The target is a TIGR04076 family protein from an unclassified Desulfovibrio, and the sequence shown may be only one domain of it. The binder is a minibinder of 65 residues, built mainly from two helices. Both structures and outcomes here are computed by models; nothing has been measured in the laboratory.

Target sequence: MKEYPANRLPLSMGNARKPLRITVVRTTELKDIYGDTPPKGLCGQTEMTCPCFKVGDCYMVTDKGGKPPADFPCAWAWHDLFQVVLGLQLGGNYPEFEEGVYYASCTNGLHPVFFRLERVE

The site on the target combines a greasy, aromatic helical face (Ala75, Trp76, Trp78, His79, Phe82, Gln83, Leu86, Leu90) with several loops. One loop, Asp63 to Pro68, is rich in glycine and carries charge; another supplies Phe72, Pro73 and Cys74. Leu9, Met13 and Arg17 lie along the edge.

Starting binder: GLEGMTILEAIVYVNRQLHIYAGMLKQELADRIKAGEDPEAVDKDVQQRLFDAHAKMDDLLSKHN

Predicted starting complex, target first:
């Protein structure tokens, strides 16, 4: 809709994409979300926490494109972040956050992980 | 390719393709697990293909001028 953030801002086309820093700021535990009867997976097994990320993990997205950092461990999370990565790299801002910053989560419904993305200079 | 698109149109197109592909990969993952494949091995295979798709689509965007 017309007032929701980056759809109103021109994207920068004049330079290479800006580099970003992605930091894991929070992980969650299945039991804290669902208590004693957590959802069961297709094979009955459910991970208690994300096996890929821990708080403080840090990844640099280079100015040479939106490729995932070489050590980024989860393609599903990368998919979830990709639109914001592009928007930030191209100079976009979001009204919920300060300039050059976005807070996101992966879409894992069992133990979502939360990230802070920021443009770096 | 992305020829004839504005940069905004190209971004929309790429995101649509990746979203569709990610959904197809999630369905493949579920089907292969139900068929008895090792969940960890299938997930690793599907994740690599998803990473590759993002890299390919980003390369297309980087070449768009």
């Amino acid at each position: 809709m017309k007032e929701y953030p980056a759809n109103r801002l021109p994207l920068s086309m004049g330079n290479a994409r800006k580099p970003l820093r992605i930091t894991v700021v929070r992980t969650t535990e299945l039991k804290d979300i669902y208590g004693d009867t957590p959802p069961k997976g297709l094979c009955g097994q459910t991970e208690m926490t994300c096996p890929c990320f821990k708080v403080g993990d840090c990844y640099m997205v280079t100015d040479k494109g939106g490729k995932p950092p070489a050590d980024f461990p989860c393609a599903w999370a990368w998919h979830d972040l990709f639109q914001v990565v592009l928007g930030l790299q191209l100079g976009g801002n979001y009204p919920e956050f300060e300039e050059g910053v976005y807070y996101a989560s992966c879409t894992n419904g069992l133990h979502p992980v939360f990230f802070r993305l920021e443009r770096v200079e | 390719g992305l020829e004839g698109m504005t940069i905004l149109e190209a971004i929309v197109y790429v995101n649509r393709q990746l979203h569709i592909y990610a959904g197809m990969l999630k369905q493949e993952l579920a089907d292969r697990i139900k068929a008895g494949e090792d969940p960890e091995a299938v997930d690793k295979d599907v994740q690599q293909r998803l990473f590759d798709a993002h890299a390919k689509m980003d390369d297309l965007l980087s070449k768009h001028n």

In the starting model, binder helix 1 runs over target residues Met13, Trp76, His79, Phe82 and Gln83. Binder helix 2 sets Phe51 among Pro68, Cys74, Ala75 and Trp78, while Asp58 forms a salt bridge with target Arg17. Each variant below is compared with the reference, meaning the best design so far.

The first variant is Ala22→Leu, in helix 1, where the small Ala22 packs on target His79. The binder's predicted grip on the target is thereby tightened, and Leu22 enters the reference. Leu22 now packs on both Trp76 and His79. The likely reason is size: a larger greasy side chain covers more of this aromatic surface.

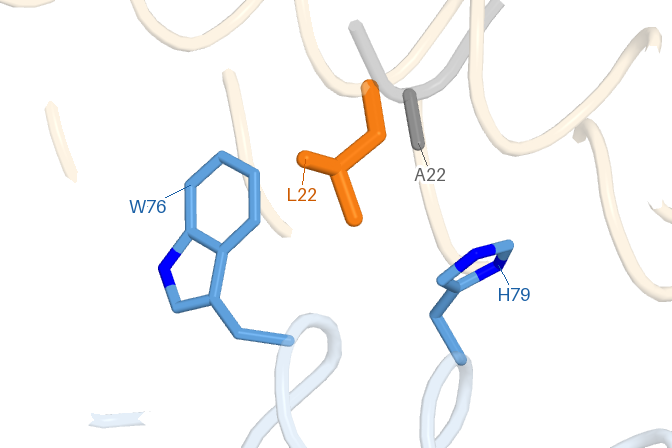
Close-up of Ala22→Leu with target residues Trp76 and His79; the old side chain is gray, the new one orange and the target blue. Dashes in these pictures mark polar contacts in a single prediction; a bond that most other predictions lack is treated as absent in the text.

Next comes Lys26→Ser, one position along the same face of helix 1, where Lys26 packs on target Trp76. The Lys26→Ser variant, set against the reference, is predicted to be a far weaker binder of the target, so Lys26 stays. The model does not place Ser26 reliably, so its contacts cannot be read. Serine is probably too short to replace lysine's long carbon chain against the tryptophan.

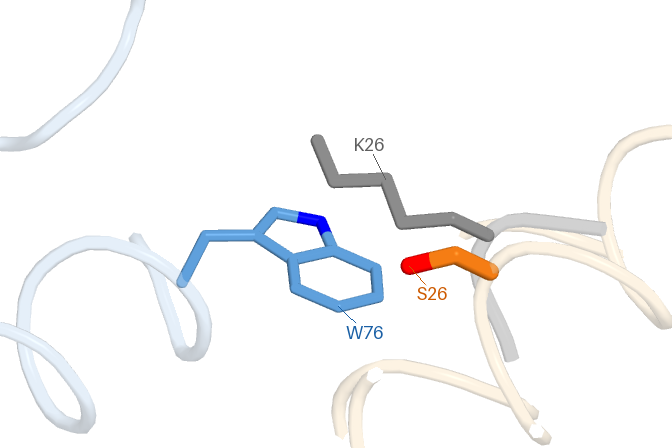
Close-up of Lys26→Ser with target residue Trp76.

Leu8→Gln/Gln47→Ser changes both helices. Leu8 has no lasting contact with the target, whereas the Gln47 side chain hydrogen-bonds to the backbone of target Ala75 and packs on Ala75 and Trp76. It seems that this variant binds the target less strongly than the reference, by prediction, and neither replacement is kept. Gln8 packs on target Leu11, but Ser47 only grazes Ala75 and Trp76, and binder Ala55 loses its packing on Lys67. The shorter serine may simply reach less of the target, though the pair does not separate the two effects.

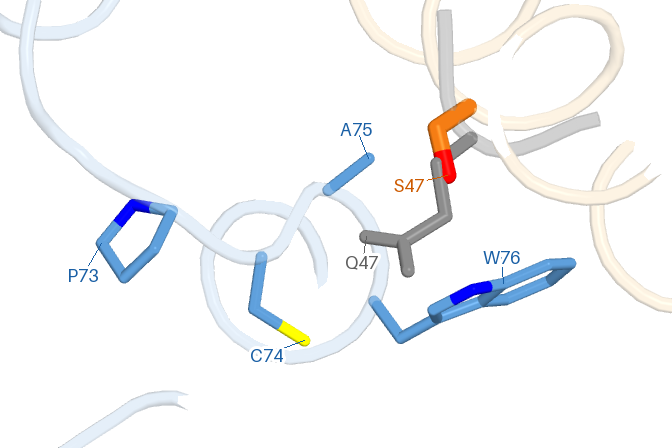
Close-up of Gln47→Ser with target residues Pro73, Cys74, Ala75 and Trp76.

Ile11→Leu/Gln47→Asn returns to position 47 and adds a change in helix 1, where Ile11 packs on target Leu86. Gln47 still has its hydrogen bond to the Ala75 backbone. Were the binder to take on both replacements, the predicted result would be a large loss of binding; the reference is unchanged. Neither new residue is placed confidently, so the contacts offer no firm explanation. Asparagine is shorter than glutamine, which may matter at position 47, but the change at Ile11 could also contribute.

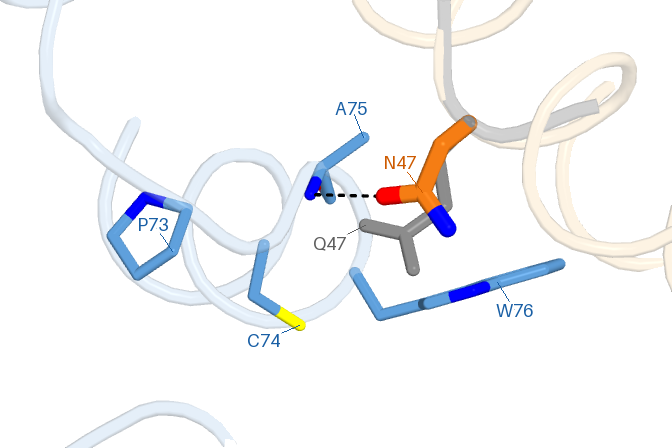
Close-up of Gln47→Asn with target residues Pro73, Cys74, Ala75 and Trp76.

Leu8→Trp/Lys26→Thr puts a large aromatic residue at position 8, which has no steady contact, and a short one at position 26, where lysine packs on Trp76. The binder's predicted grip on the target is greatly loosened, and both replacements are dropped. Trp8 finds target Gly87, while Thr26 has only a slight contact with Trp76. Threonine, like serine, is probably too short for this spot, although Trp8 may share the blame.

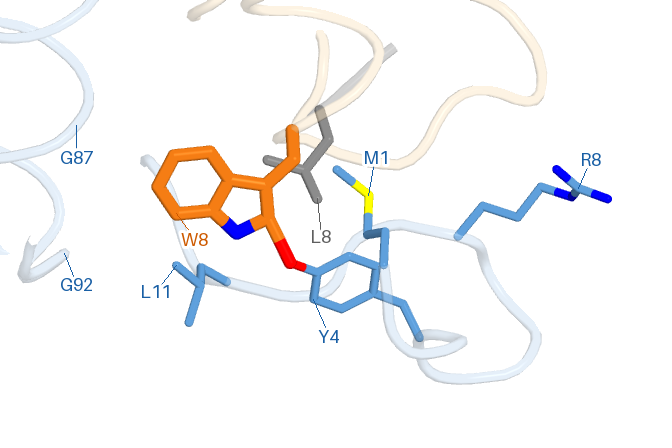
Close-up of Leu8→Trp with target residues Met1, Tyr4, Arg8, Leu11, Gly87 and Gly92.

Phe51→Arg/His54→Asn alters two neighbors on helix 2. Phe51 packs on target Pro68, Phe72, Cys74, Ala75 and Trp78; His54 packs on Trp78, His79 and Phe82 and hydrogen-bonds to His79. The double variant, set against the reference, is predicted to be a far weaker binder, so Phe51 and His54 remain. The model gives no dependable position for either new side chain. A charged arginine is likely a poor substitute for phenylalanine in such greasy surroundings, but the share due to Asn54 is unknown.

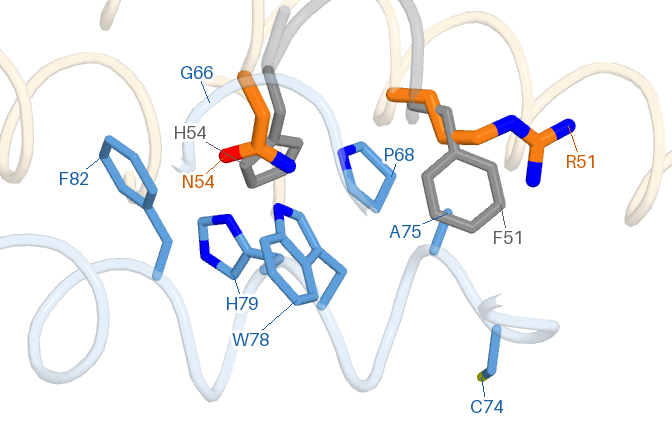
Close-up of Phe51→Arg/His54→Asn with target residues Gly66, Pro68, Cys74, Ala75, Trp78, His79 and Phe82.

Ile7→Leu/Asp43→Val pairs a subtle change of shape with the loss of a charge. Ile7 packs on target Leu11 and Met13, and Asp43 lightly meets Trp76. It seems that this variant binds the target much less strongly than the reference, again by prediction, and the reference stands. Leu7 actually touches more of the target, adding Pro10 and Ser12, while Val43 has no steady contact. The contacts do not account for so large a drop.

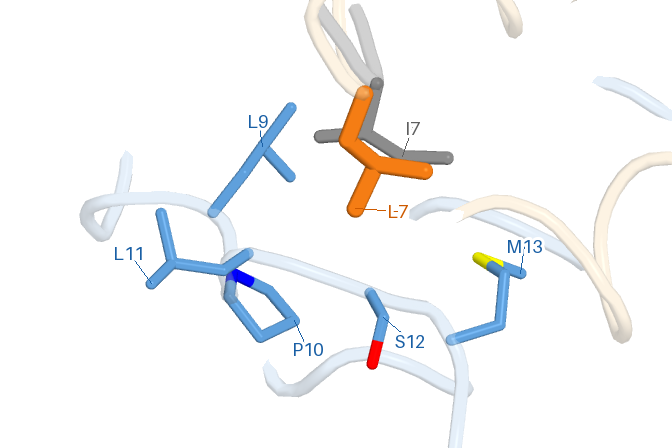
Close-up of Ile7→Leu with target residues Leu9, Pro10, Leu11, Ser12 and Met13.

Lys26→Tyr/Leu61→Phe tries aromatic rings at two positions. Lys26 packs on target Trp76, and Leu61, near the end of helix 2, has slight contact with Met13 and Leu86. Were the binder to take on this pair, the predicted result would be a large loss of binding, and neither ring is retained. Yet Tyr26 still packs on Trp76, and Phe61 packs on Leu86. The contacts leave the result unexplained, and show that touching Trp76 is not sufficient in itself.

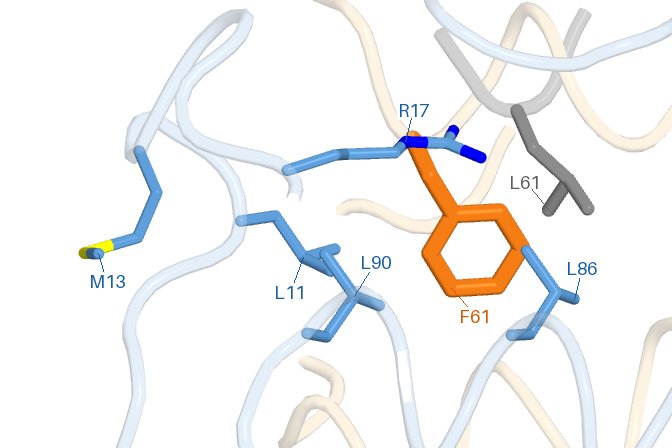
Close-up of Leu61→Phe with target residues Leu11, Met13, Arg17, Leu86 and Leu90.

Val12→Asn/Asp58→Ser changes a residue with no steady contact and one with many. Asp58 forms salt bridges with target Arg17 and Lys67, hydrogen-bonds to the Gly66 backbone, and packs on Gly65, Gly66 and Phe82. The binder's predicted grip on the target is tightened, and both replacements join the reference. Asn12 still has no steady contact. Ser58 gives up the salt bridges, but its side chain hydrogen-bonds to the backbone of Gly65, Gly66 and Lys67. A small polar residue may suit this glycine-rich loop better than a charged one, though the pair leaves the credit undivided.

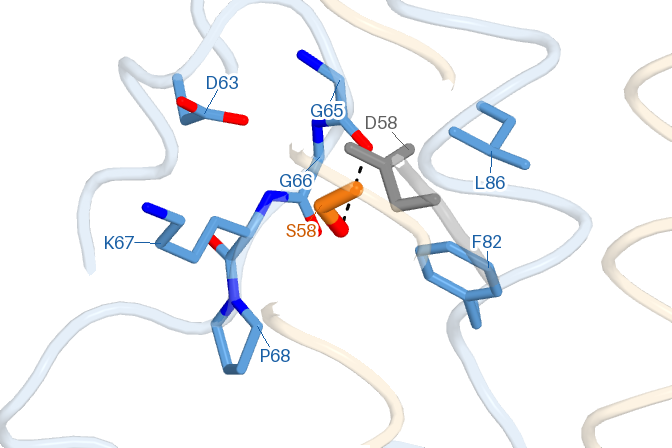
Close-up of Asp58→Ser with target residues Asp63, Gly65, Gly66, Lys67, Pro68, Phe82 and Leu86.

Leu8→Val/Glu40→Lys trims a greasy residue and reverses a charge. Leu8 now packs on target Met13, while Glu40, early in helix 2, has no steady contact. The double variant, set against the reference, is predicted to be a stronger binder of the target, and both replacements are carried forward. Val8 has light contact with Leu9 and Met13, and Lys40 comes close to Glu47. Opposite charges at Lys40 and Glu47 may help, but the contacts are slight and the two effects are not separated.

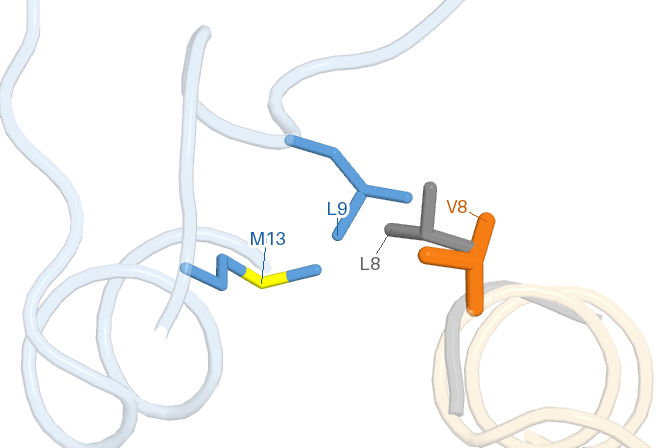
Close-up of Leu8→Val with target residues Leu9 and Met13.

Lys40→Glu/Leu61→Met reverses that charge again and changes one greasy residue for another. Lys40 lightly touches target Glu47; Leu61 packs on Leu86, and its backbone hydrogen-bonds to Arg17. It seems that this variant binds the target about as strongly as the reference, by prediction, and the reference keeps Lys40 and Leu61. Glu40 has no steady contact, while Met61 retains both of leucine's. Leucine and methionine are similar in greasiness and size, which probably makes that exchange mild.

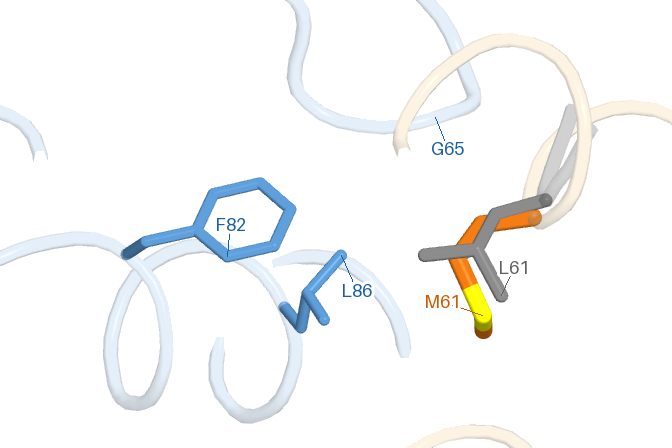
Close-up of Leu61→Met with target residues Gly65, Phe82 and Leu86.

Val8→Ala/Ser58→Gly shortens two side chains. Val8 lightly touches target Leu9 and Met13; Ser58 hydrogen-bonds to the backbone of Gly65, Gly66 and Lys67 and packs on Gly65 and Lys67. Were the binder to take on both, the predicted result would be a large loss of binding, so Val8 and Ser58 stay. Ala8 has no steady contact, and Gly58 keeps only faint ones with Asp63, Gly65 and Lys67. Glycine has no side chain with which to make serine's hydrogen bonds, a likely but not isolated cause.

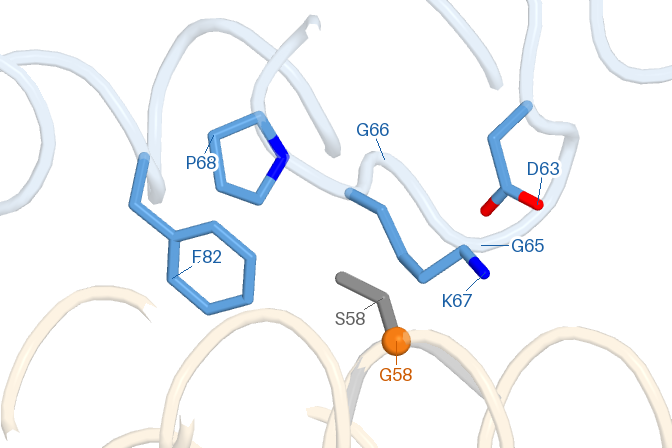
Close-up of Ser58→Gly with target residues Asp63, Gly65, Gly66, Lys67, Pro68 and Phe82.

Ser62→Ala is a single replacement near the end of helix 2, where Ser62 packs on target Lys64. The binder's predicted grip on the target is kept about as it was, and the reference retains Ser62. Ala62 packs on Lys64 just as serine does. Since Ser62 makes no hydrogen bond to the target in the reference, losing its hydroxyl probably costs little.

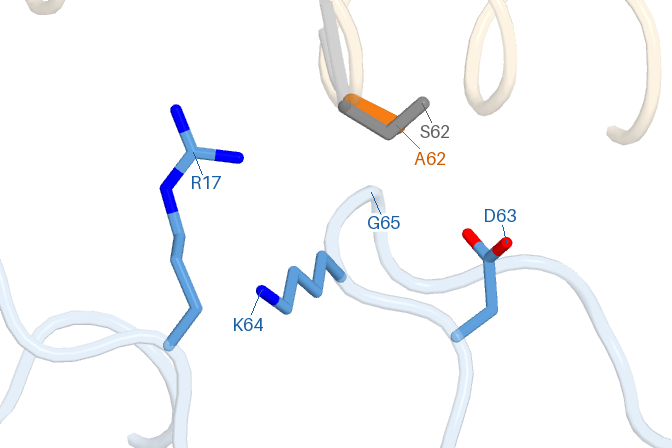
Close-up of Ser62→Ala with target residues Arg17, Asp63, Lys64 and Gly65.

Phe51→Leu/Ala55→Lys keeps position 51 greasy but removes its ring, and lengthens position 55. Phe51 packs on target Pro68, Phe72, Pro73, Cys74 and Ala75; Ala55 packs on Lys67. This variant, set against the reference, is predicted to be a far weaker binder of the target, and neither replacement is kept. Leu51 holds on to Pro68 alone, and Lys55 also packs on Pro68 instead of Lys67. Leucine is probably too small to fill phenylalanine's place, with Lys55 a possible second cause.

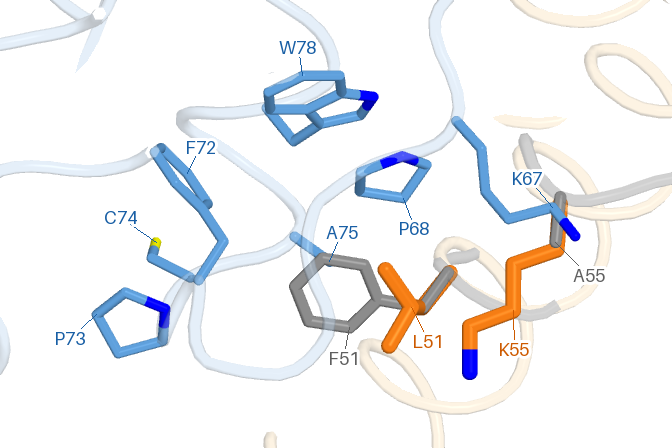
Close-up of Phe51→Leu/Ala55→Lys with target residues Lys67, Pro68, Phe72, Pro73, Cys74, Ala75 and Trp78.

Phe51→Glu/Asp59→Gln puts a negative charge at position 51 and removes one at position 59. Phe51 has the same greasy neighbors as before; Asp59 forms a salt bridge with target Lys67 but also sits near the like-charged Asp63. It seems that this variant binds the target much less strongly than the reference, by prediction, and the reference is unchanged. Neither new residue is placed with confidence. Glutamate's charge is likely out of keeping with the greasy surroundings of position 51, but losing the Asp59 salt bridge may also count.

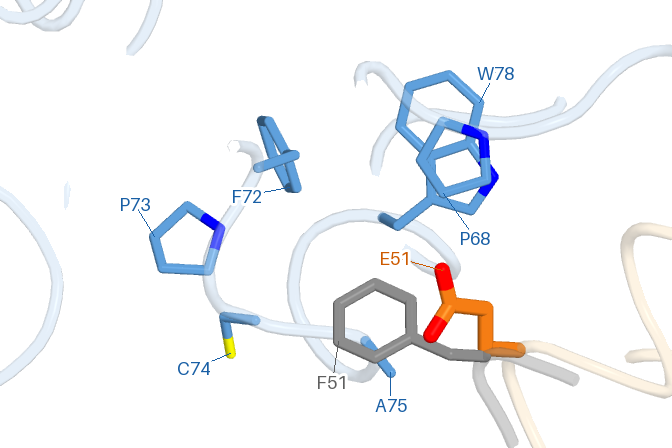
Close-up of Phe51→Glu with target residues Pro68, Phe72, Pro73, Cys74, Ala75 and Trp78.

His64→Leu lies in the loop at the binder's end, where His64 has only a slight contact with target Arg17. Were the binder to take on this replacement, there would be practically no predicted change in binding, and His64 is kept. The backbone of Leu64 hydrogen-bonds to Arg17. A backbone contact depends little on the side chain, which may be why the position is tolerant.

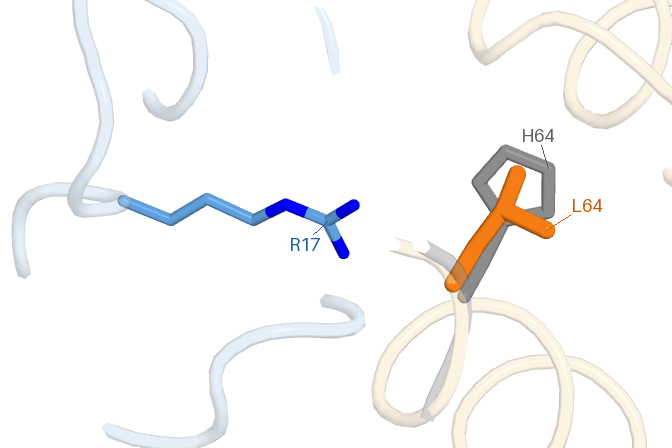
Close-up of His64→Leu with target residue Arg17.

Val14→Ile/Ser62→Glu enlarges a greasy residue in helix 1 and adds a charge near the end of helix 2. Val14 packs on target Phe82, and Ser62 packs on Lys64. The binder's predicted grip on the target is loosened, and both replacements are set aside. Ile14 still packs on Phe82, and Glu62 on Lys64, but Glu62 also lies close to Asp63. Repulsion between these two negative charges is a plausible reason, though Ile14 is not ruled out.

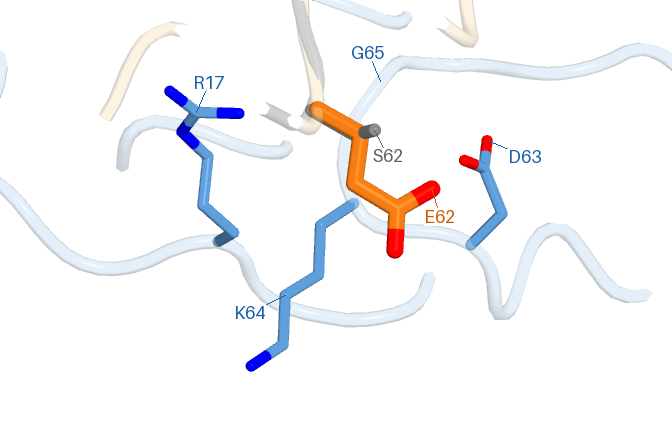
Close-up of Ser62→Glu with target residues Arg17, Asp63, Lys64 and Gly65.

His19→Thr/Ser62→Ala combines a helix 1 change with one already seen alone. His19 has slight contact with target His79, and Ser62 packs on Lys64. This variant, set against the reference, is predicted to be a stronger binder of the target, and both replacements are adopted. Thr19 hydrogen-bonds to His79, Ala62 still packs on Lys64, and Asn12 gains a hydrogen bond to Gln83. Because Ser62→Ala alone changes almost nothing, the gain probably depends on Thr19 and its new hydrogen bond.

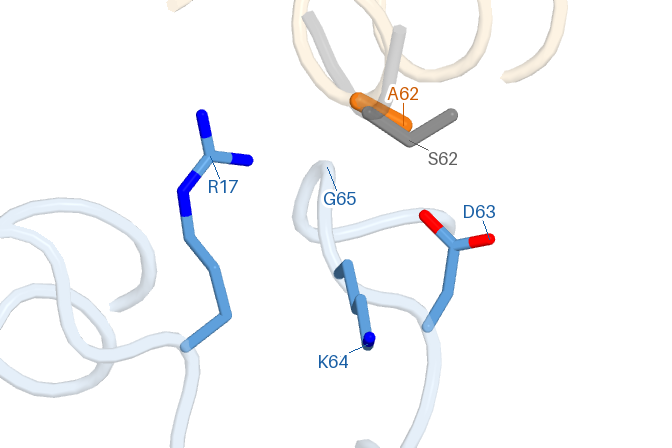
Close-up of Ser62→Ala with target residues Arg17, Asp63, Lys64 and Gly65.

This last variant is the best design overall, and it is predicted to bind far better than the starting binder. It carries Leu8→Val, Val12→Asn, His19→Thr, Ala22→Leu, Glu40→Lys, Asp58→Ser and Ser62→Ala.

Final binder: GLEGMTIVEAINYVNRQLTIYLGMLKQELADRIKAGEDPKAVDKDVQQRLFDAHAKMSDLLAKHN

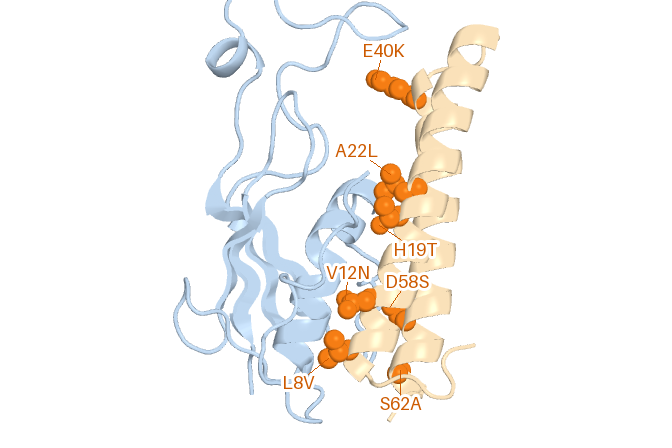
The whole final complex, with the target pale blue, the binder pale orange, and the side chains that differ from the start shown as orange spheres.

What, then, does this target want from a binder? The predictions favor a greasy, well-filled contact with its aromatic helix. At binder position 22, leucine does this, and the evidence is clean because it was changed alone. Position 26 favors lysine against target Trp76: serine alone is much worse, and threonine and tyrosine appear only in losing pairs.

Position 51 favors phenylalanine, set among Pro68, Phe72, Pro73, Cys74 and Ala75. Leucine, arginine and glutamate all accompany large predicted losses, so avoid charge or a smaller side chain there, remembering that each came with a second change. Position 47 favors glutamine, long enough to pack on Trp76 and hydrogen-bond to the Ala75 backbone; both shorter polar substitutes sit in losing pairs. His54, which touches Trp78, His79 and Phe82, is also best kept, though its one replacement came alongside a change at Phe51.

Facing the glycine-rich loop, position 58 favors a small side chain that can hydrogen-bond, as serine does. Aspartate and glycine both compare poorly with it, but only in paired changes. Position 19 favors threonine, which can hydrogen-bond to His79. Near Asp63, avoid adding negative charge at position 62, where alanine and serine serve about equally well. Position 64 tolerates both histidine and leucine.

Other lessons are looser. Valine at position 8 and lysine at position 40 arrive together in a better design, yet returning position 40 to glutamate, alongside Leu61→Met, costs little. Ile7 and Asp43 are safer left alone, since changing both brings a large predicted loss that the contacts do not explain.